Target, a DUF2267 domain-containing protein from Carbonactinospora thermoautotrophica: MEYFDFVQRVARRTGLDFDSAEGVAVATLRTLADRLSPQEARQLLAQLPGELRGSVPVTRGVNPLDPQAFVCQVAETEHADRETAREHVQAVFTVVRETVSESEMAEVFEALGQEWTDLLGWRAKPHLG

Starting binder, a 122-residue nanobody (VHH): QVQLQESGGGLVQPGGSLRLSCSASGSIASIRKVGWYRQALGKQRELVANIFDSGKANYIDSVKGRFTISRDNAKNMVYLQMNSLKPEDTAVYFCNAKNFYSRDGGKPDDYWGQGTQVTVSS

Predicted starting complex, target first:
């Protein structure tokens, strides 16, 4: 998936302009990269557009955020309330699922765990577009 | 702090060409993304094109194949070559230079120019 298509899909799902949607995407992807191991983060980012990958540093450690703590950290990064940040996180994960292979997305979900099901709205059909 | 100044706007007939220039008062070499936005009367500002420090350029569909963005970090210049102009391209065009992240304790860079008017009318 190309960079503009990725960001435009986030924008449509959030109702944000392109710039705000890009910032939202980067905030969630940086928090996700911190939550995953360095190897898992590199594997995921390798399937994302290079423009976004370059904005997401891979850290040495793992920050073991549960779903609520993840949303809180995204909210702090965006300077948004938790309900708004939750919606942004869901939109970005949906577009990530539409971008990466099914096997890569399954590995990410396994690394996060079953407690993430309510937040992520996991579905067998990844996209319509 | 970086200041941006656009130039090269004007009145042109449909099918014509213009080249916009954006001059930065400081180095843009460390800025990940520079771009052009436009705002038509009564509309929200929209992205037109951007170019990353890697040299990768991206365009919205309505300008792809007609517009070309380029970046000269040595001269602190950003350009937008606009060909095959249409009345729909009429807007104020703004230069932008942006870094998203400030995790290293600095503030994000988000600099805007004052804008230059482009009018496409017969």
């Amino acid at each position: 998936m190309e960079y503009f298509d990725f960001v435009q899909r986030v924008a449509r799902r959030t109702g944000l302009d392109f710039d705000s949607a890009e910032g939202v995407a980067v905030a969630t992807l940086r928090t996700l990269a911190d939550r995953l191991s360095p190897q898992e983060a590199r594997q995921l980012l390798a399937q994302l557009p290079g423009e976004l990958r370059g904005s997401v540093p891979v850290t040495r450690g793992v920050n073991p955020l549960d779903p609520q703590a993840f949303v809180c950290q995204v909210a702090e990064t965006e300077h948004a309330d938790r309900e708004t940040a939750r919606e942004h996180v869901q939109a970005v994960f949906t577009v990530v699922r539409e971008t990466v292979s099914e096997s890569e997305m399954a590995e990410v979900f396994e690394a996060l765990g079953q407690e993430w099901t309510d937040l992520l709205g996991w579905r067998a059909k990844p996209h319509l577009g | 702090q970086v200041q941006l100044q656009e130039s090269g706007g004007g009145l042109v007939q449909p099918g014509g060409s213009l080249r916009l220039s954006c001059s930065a008062s400081g180095s843009i070499a460390s800025i990940r993304k520079v771009g052009w936005y436009r705002q038509a009367l009564g509309k929200q500002r929209e992205l037109v094109a951007n170019i990353f420090d890697s040299g990768k350029a991206n365009y919205i569909d309505s300008v792809k194949g007609r517009f070309t963005i380029s970046r000269d970090n040595a001269k602190n210049m950003v350009y937008l070559q606009m060909n095959s102009l249409k009345p729909e391209d009429t807007a104020v065009y703004f230069c932008n230079a942006k870094n998203f992240y400030s995790r290293d304790g600095g503030k994000p860079d988000d600099y805007w120019g004052q804008g230059t008017q482009v009018t496409v009318s017969s």

The site lay on the target's helices, where aromatic Y3, F4 and F18 accompanied acidic D19, E22 and E51, with G23, V26, R30 and S55 also taking part. Residues are numbered sequentially along each chain, without an antibody numbering scheme. All structures were computed, and the changes in binding are estimates drawn from them that no experiment has tested. Each trial mutated the baseline, meaning the best design so far, and was compared with it.

Trial 1 was K33N/F52I, which in this binder was predicted to reduce binding sharply. The binder's K33, in CDR1, had formed salt bridges with target D19 and E22, and its F52, in CDR2, had rested against target Y3 and E51. The variant could not be placed reliably on the target. Asparagine lacks lysine's charge and reach, and isoleucine has no flat ring, so either loss could have been responsible.

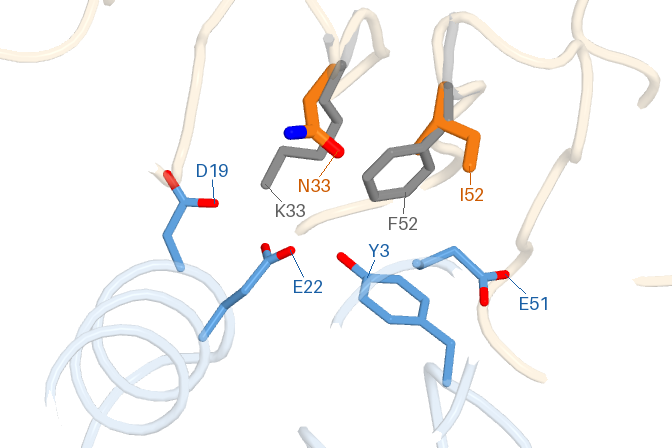
F52I and K33N overlaid on the baseline pose near target Y3, D19, E22 and E51, with old side chains gray, new ones orange and target residues blue. The close-ups each come from a single predicted structure, whose polar contacts are dashed; the description keeps to bonds found in a majority of the models.

Trial 2 tested N50Q/Y101H, and from what the model said, it likely diminished binding. N50 in CDR2 had hydrogen-bonded to target Y3, while Y101 in CDR3 had lain against target R30 and S55. No dependable pose emerged. Glutamine's extra carbon may have misplaced the amide, and histidine offers less ring surface than tyrosine.

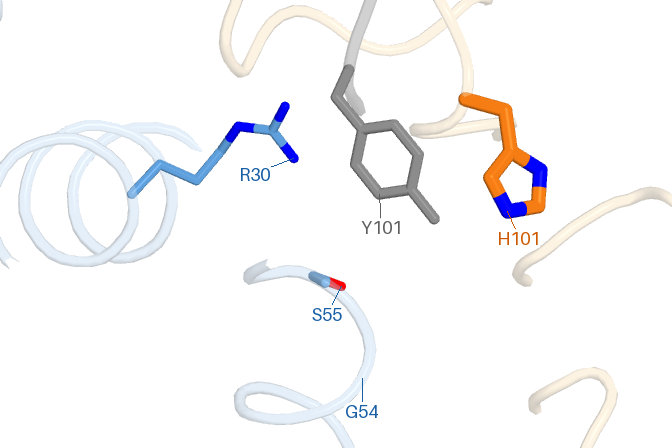
Y101H overlaid on the baseline pose, with target R30, G54 and S55.

When F52V/Y101I was introduced in trial 3, the complex was predicted to be much weaker. The binder lost both the ring that met target Y3 and E51 and the ring that met target R30 and S55, and its position became uncertain. Both replacements were hydrophobic, which suggests that at least one of these positions needed aromatic shape as well as a nonpolar surface.

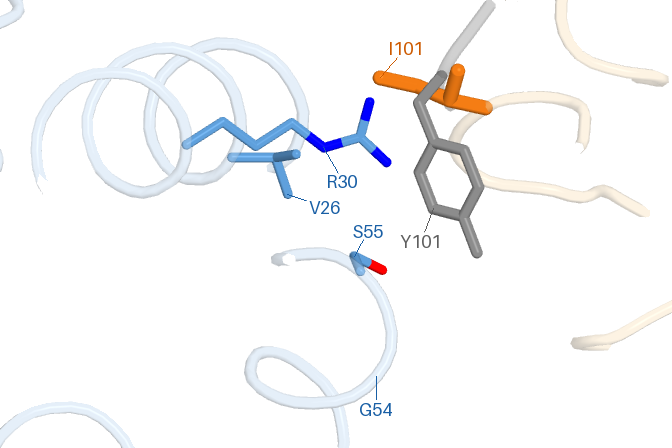
Y101I beside target V26, R30, G54 and S55.

The trial 4 variant, R32S/F100G, was predicted to roughly preserve affinity. R32 in CDR1 had hydrogen-bonded to target S55 and the backbone of E51 and touched G54, and F100 in CDR3 had covered target E22 and G23. Neither small replacement kept a steady contact. The binder shifted, however, and its Y101 and S102 gained backbone hydrogen bonds to target R30, which may have made up the difference. The starting design remained the baseline.

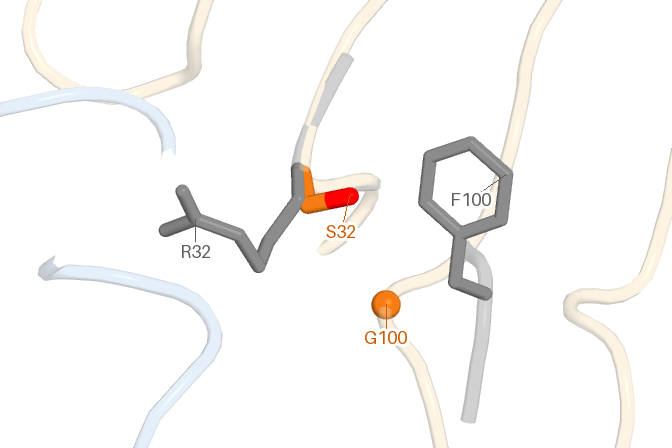
F100G and R32S, with the old binder overlaid on the new pose and no target residue near enough to draw.

Trial 5 made F52L/K56R, which in this binder was expected to reduce binding greatly. Both positions lie in CDR2, where F52 had contacted target Y3 and E51, and K56 had packed against E51 and formed a salt bridge with it. The model settled on no clear pose. Arginine kept the positive charge whereas leucine gave up the ring, making F52L the likelier cause on chemical grounds.

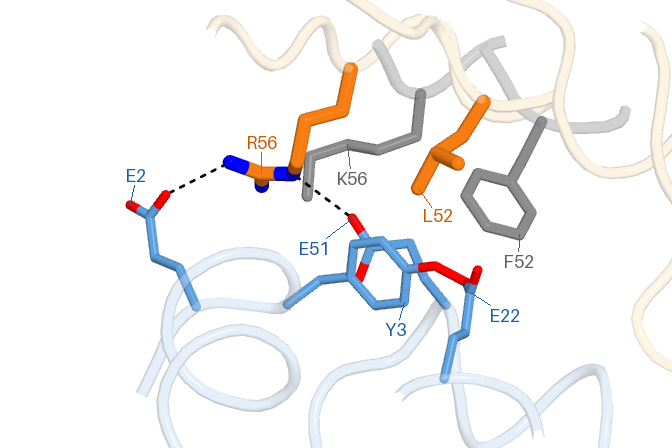
F52L and K56R with target E2, Y3, E22 and E51.

In trial 6, the model indicated that K56N/N58M likely diminished binding by a wide margin. N58, also in CDR2, had sat against target Y3 and F4 and hydrogen-bonded to E51, the partner of the binder's K56. The variant's placement was unreliable. Removing a positive charge and an amide together probably left that glutamate poorly matched.

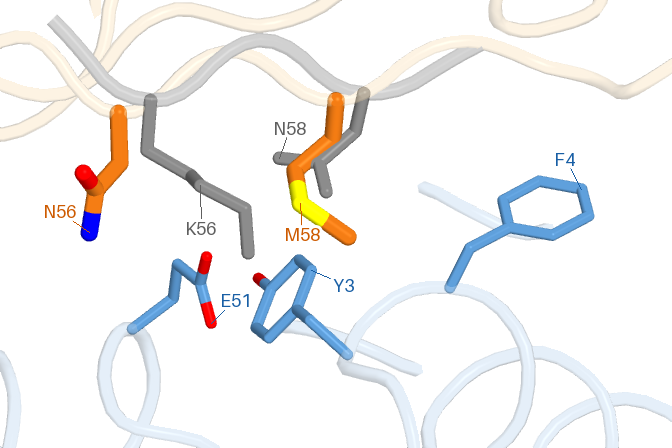
N58M and K56N with target Y3, F4 and E51.

With K33Y/F52L introduced in trial 7, the modelled complex was far weaker, and no trustworthy pose was found. Tyrosine could not reproduce K33's salt bridges to target D19 and E22, and leucine replaced the ring next to target Y3 and E51. As in trial 1, the two effects could not be separated.

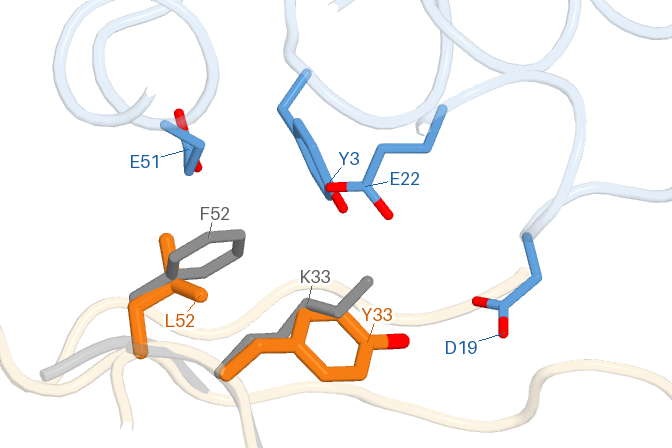
F52L and K33Y overlaid on the baseline pose, with target Y3, D19, E22 and E51.

Variant K56R/D104S, in trial 8, was predicted to be affinity-enhancing. R56 still packed against target E51, but it lacked the lysine's salt bridge and came near the like charge of target R53. Position 104 in CDR3 had no steady contact before or after. Elsewhere, the binder's K98 gained contact with target D19, and its Y101 left target S55. These contacts did not readily explain the gain, although removing an aspartate may have eased repulsion from an acidic site. The result also supported F52L as the main problem in trial 5. Both mutations entered the baseline.

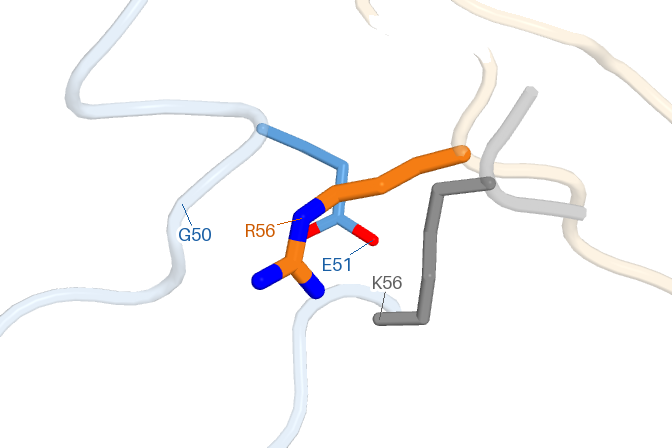
K56R beside target G50 and E51.

Trial 9 added D53S/N99G, which in this binder was predicted to boost binding substantially. Neither position 53 in CDR2 nor position 99 in CDR3 touched the target steadily, before or after, but the pose shifted. The binder's R32 gained a salt bridge to target E22, K33 gained a hydrogen bond to target Y3, and framework I60 packed against target F4. Meanwhile N50 lost its hydrogen bond to Y3, and F100 came away from target E22 and V26. The effect was presumably indirect: one less negative charge could suit the acidic surface, and glycine could let CDR3 adopt a different shape. Both mutations were carried into the new baseline.

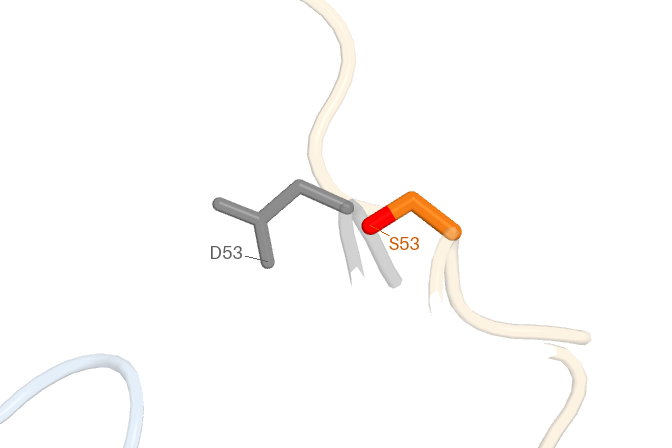
D53S, with no target residue near enough to draw.

Trial 10 tried K33H/N58H, which by the model's account likely diminished binding severely. K33 had hydrogen-bonded to target Y3 and paired with E22, whereas H33 only grazed Y3. H58 kept the asparagine's contacts with target Y3 and F4 and its hydrogen bond to E51. It also packed against E51, while the binder's R56 lost its own packing there. The shorter, mostly neutral histidine at 33 was a plausible cause, though the ring at 58 may also have crowded R56.

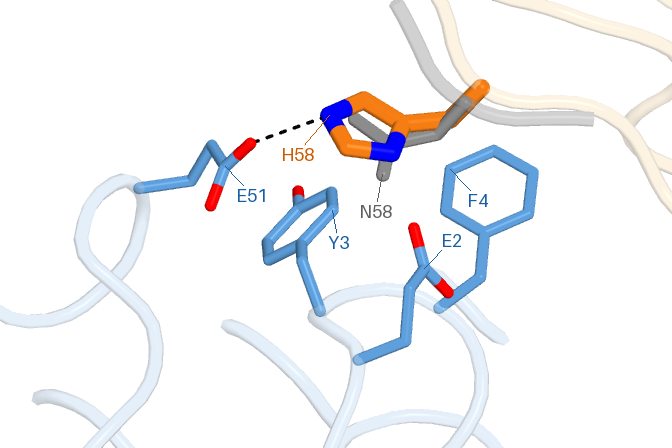
N58H with target E2, Y3, F4 and E51.

When trial 11 introduced N50E/N58E, the predicted complex was much weaker. N50 had by then been resting on target F4, and N58 on Y3 and F4 with its hydrogen bond to E51. The variant had no well-defined pose. Two carboxylates would probably be costly to bury against aromatic rings, and the one at 58 would be expected to repel E51.

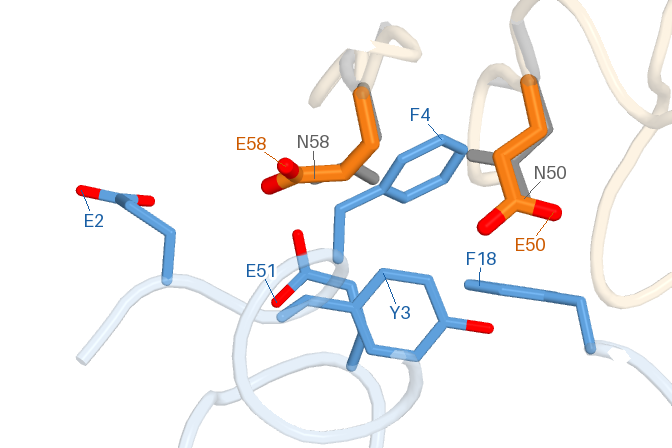
N58E and N50E overlaid on the baseline pose, with target E2, Y3, F4, F18 and E51.

Variant R56K/F100G, in trial 12, came out as roughly affinity-preserving in the prediction. In this baseline R56 both packed against target E51 and formed a salt bridge with it, and lysine did the same. F100 no longer had a steady contact for glycine to lose. Either basic residue therefore seemed adequate at 56, and the ring at 100 seemed dispensable. The baseline was unchanged.

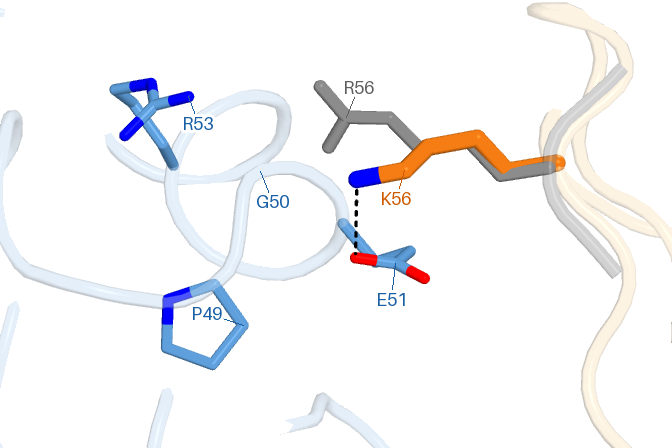
R56K with target P49, G50, E51 and R53.

Trial 13 was F52L/N58P, predicted in this binder to reduce binding markedly. L52 still touched target Y3 and E51, as the phenylalanine had. P58 kept contact with target F4 but lost Y3 and the hydrogen bond to E51. Proline has no side-chain donor and constrains the backbone, which could account for the drop, but leucine may also have fitted less closely than the ring.

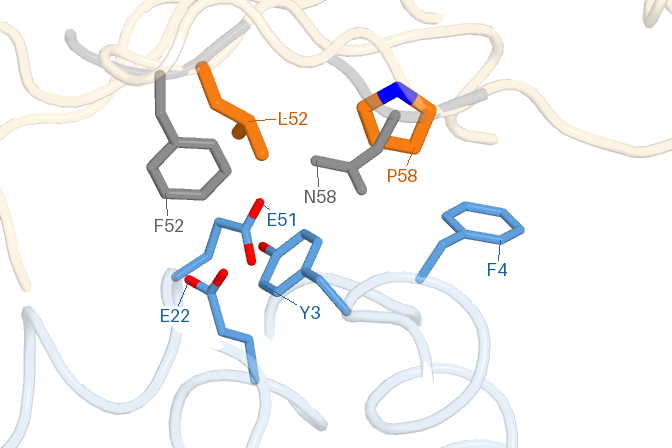
N58P and F52L with target Y3, F4, E22 and E51.

For trial 14, the model suggested that R56Y/S102I likely diminished binding heavily. R56 had been paired with target E51, and S102 in CDR3 had made a backbone hydrogen bond to target R30. The variant could not be positioned with confidence. Tyrosine removed the charge facing E51, as asparagine had in trial 6. Isoleucine could in principle keep a backbone bond, although its branched side chain might have disturbed the loop.

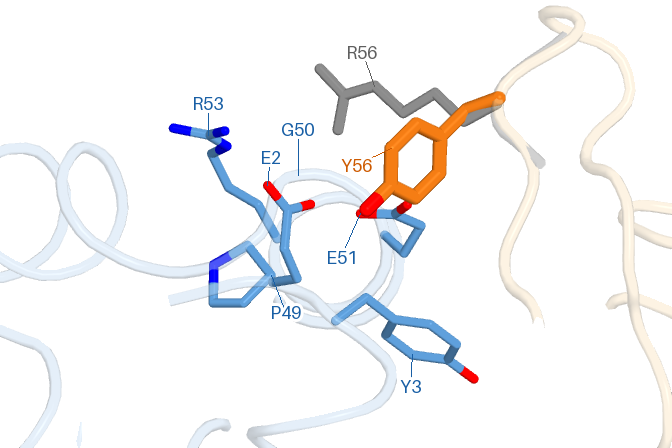
R56Y overlaid on the baseline pose, with target E2, Y3, P49, G50, E51 and R53.

On introducing R32E/N58V in trial 15, the computed complex was far weaker, and its pose was unresolved. R32 had formed a salt bridge with target E22, so glutamate probably turned attraction into repulsion. Valine at 58 might still have met target Y3 and F4, but its side chain could not hydrogen-bond to E51.

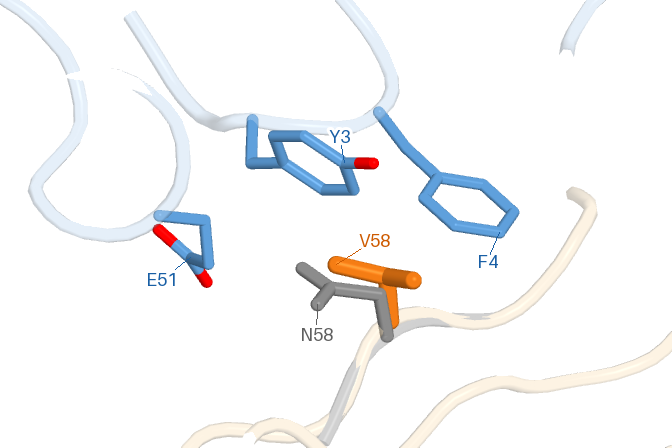
N58V overlaid on the baseline pose, with target Y3, F4 and E51.

The best design was the trial 9 baseline, carrying D53S/K56R/N99G/D104S. It was predicted to bind far better than the start, with moderate confidence in the modelled interface.

Final sequence: QVQLQESGGGLVQPGGSLRLSCSASGSIASIRKVGWYRQALGKQRELVANIFSSGRANYIDSVKGRFTISRDNAKNMVYLQMNSLKPEDTAVYFCNAKGFYSRSGGKPDDYWGQGTQVTVSS

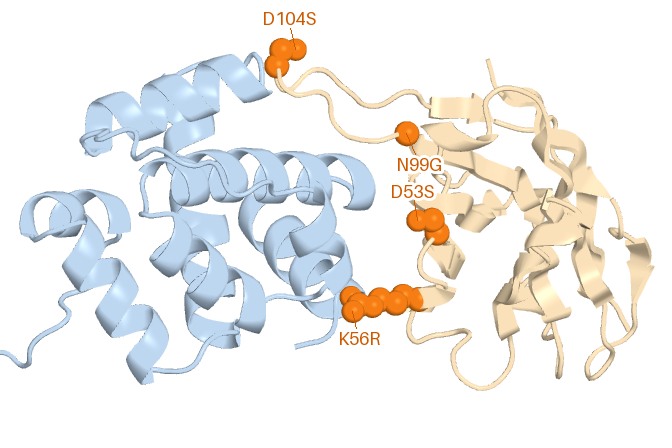
The whole final complex, with the target pale blue, the binder pale orange and the side chains that differ from the start as orange spheres.

For this target, the predictions favored a binder that met the acidic residues with positive charge and covered the aromatic ones closely. In the final model, the binder's R32 and K33 paired with target E22, K98 with D19, and R56 with E51, where lysine also appeared to serve. The binder's F52 and N58 both contacted target Y3 and E51, and framework L47 and I60 joined N50 and N58 around target F4. Framework Y37 hydrogen-bonded to target D19. In CDR3, Y101 hydrogen-bonded to target E22 and lay on G23, V26 and S55, and the S102 backbone bound target R30.

The predictions leaned toward keeping lysine at 33, asparagine at 50 and 58, a basic residue at 56, and the rings at 52 and 101. Every variant that departed from these fared worse, although mutations always came in pairs, so no single requirement was isolated. The features to avoid appeared to be new acidic side chains facing the site, aliphatic substitutes for those rings, and loss of the hydrogen-bond donor at 58. Position 100 tolerated glycine, and both predicted gains included replacing a noncontacting aspartate with serine, which suggests that charge just outside the interface also deserves attention.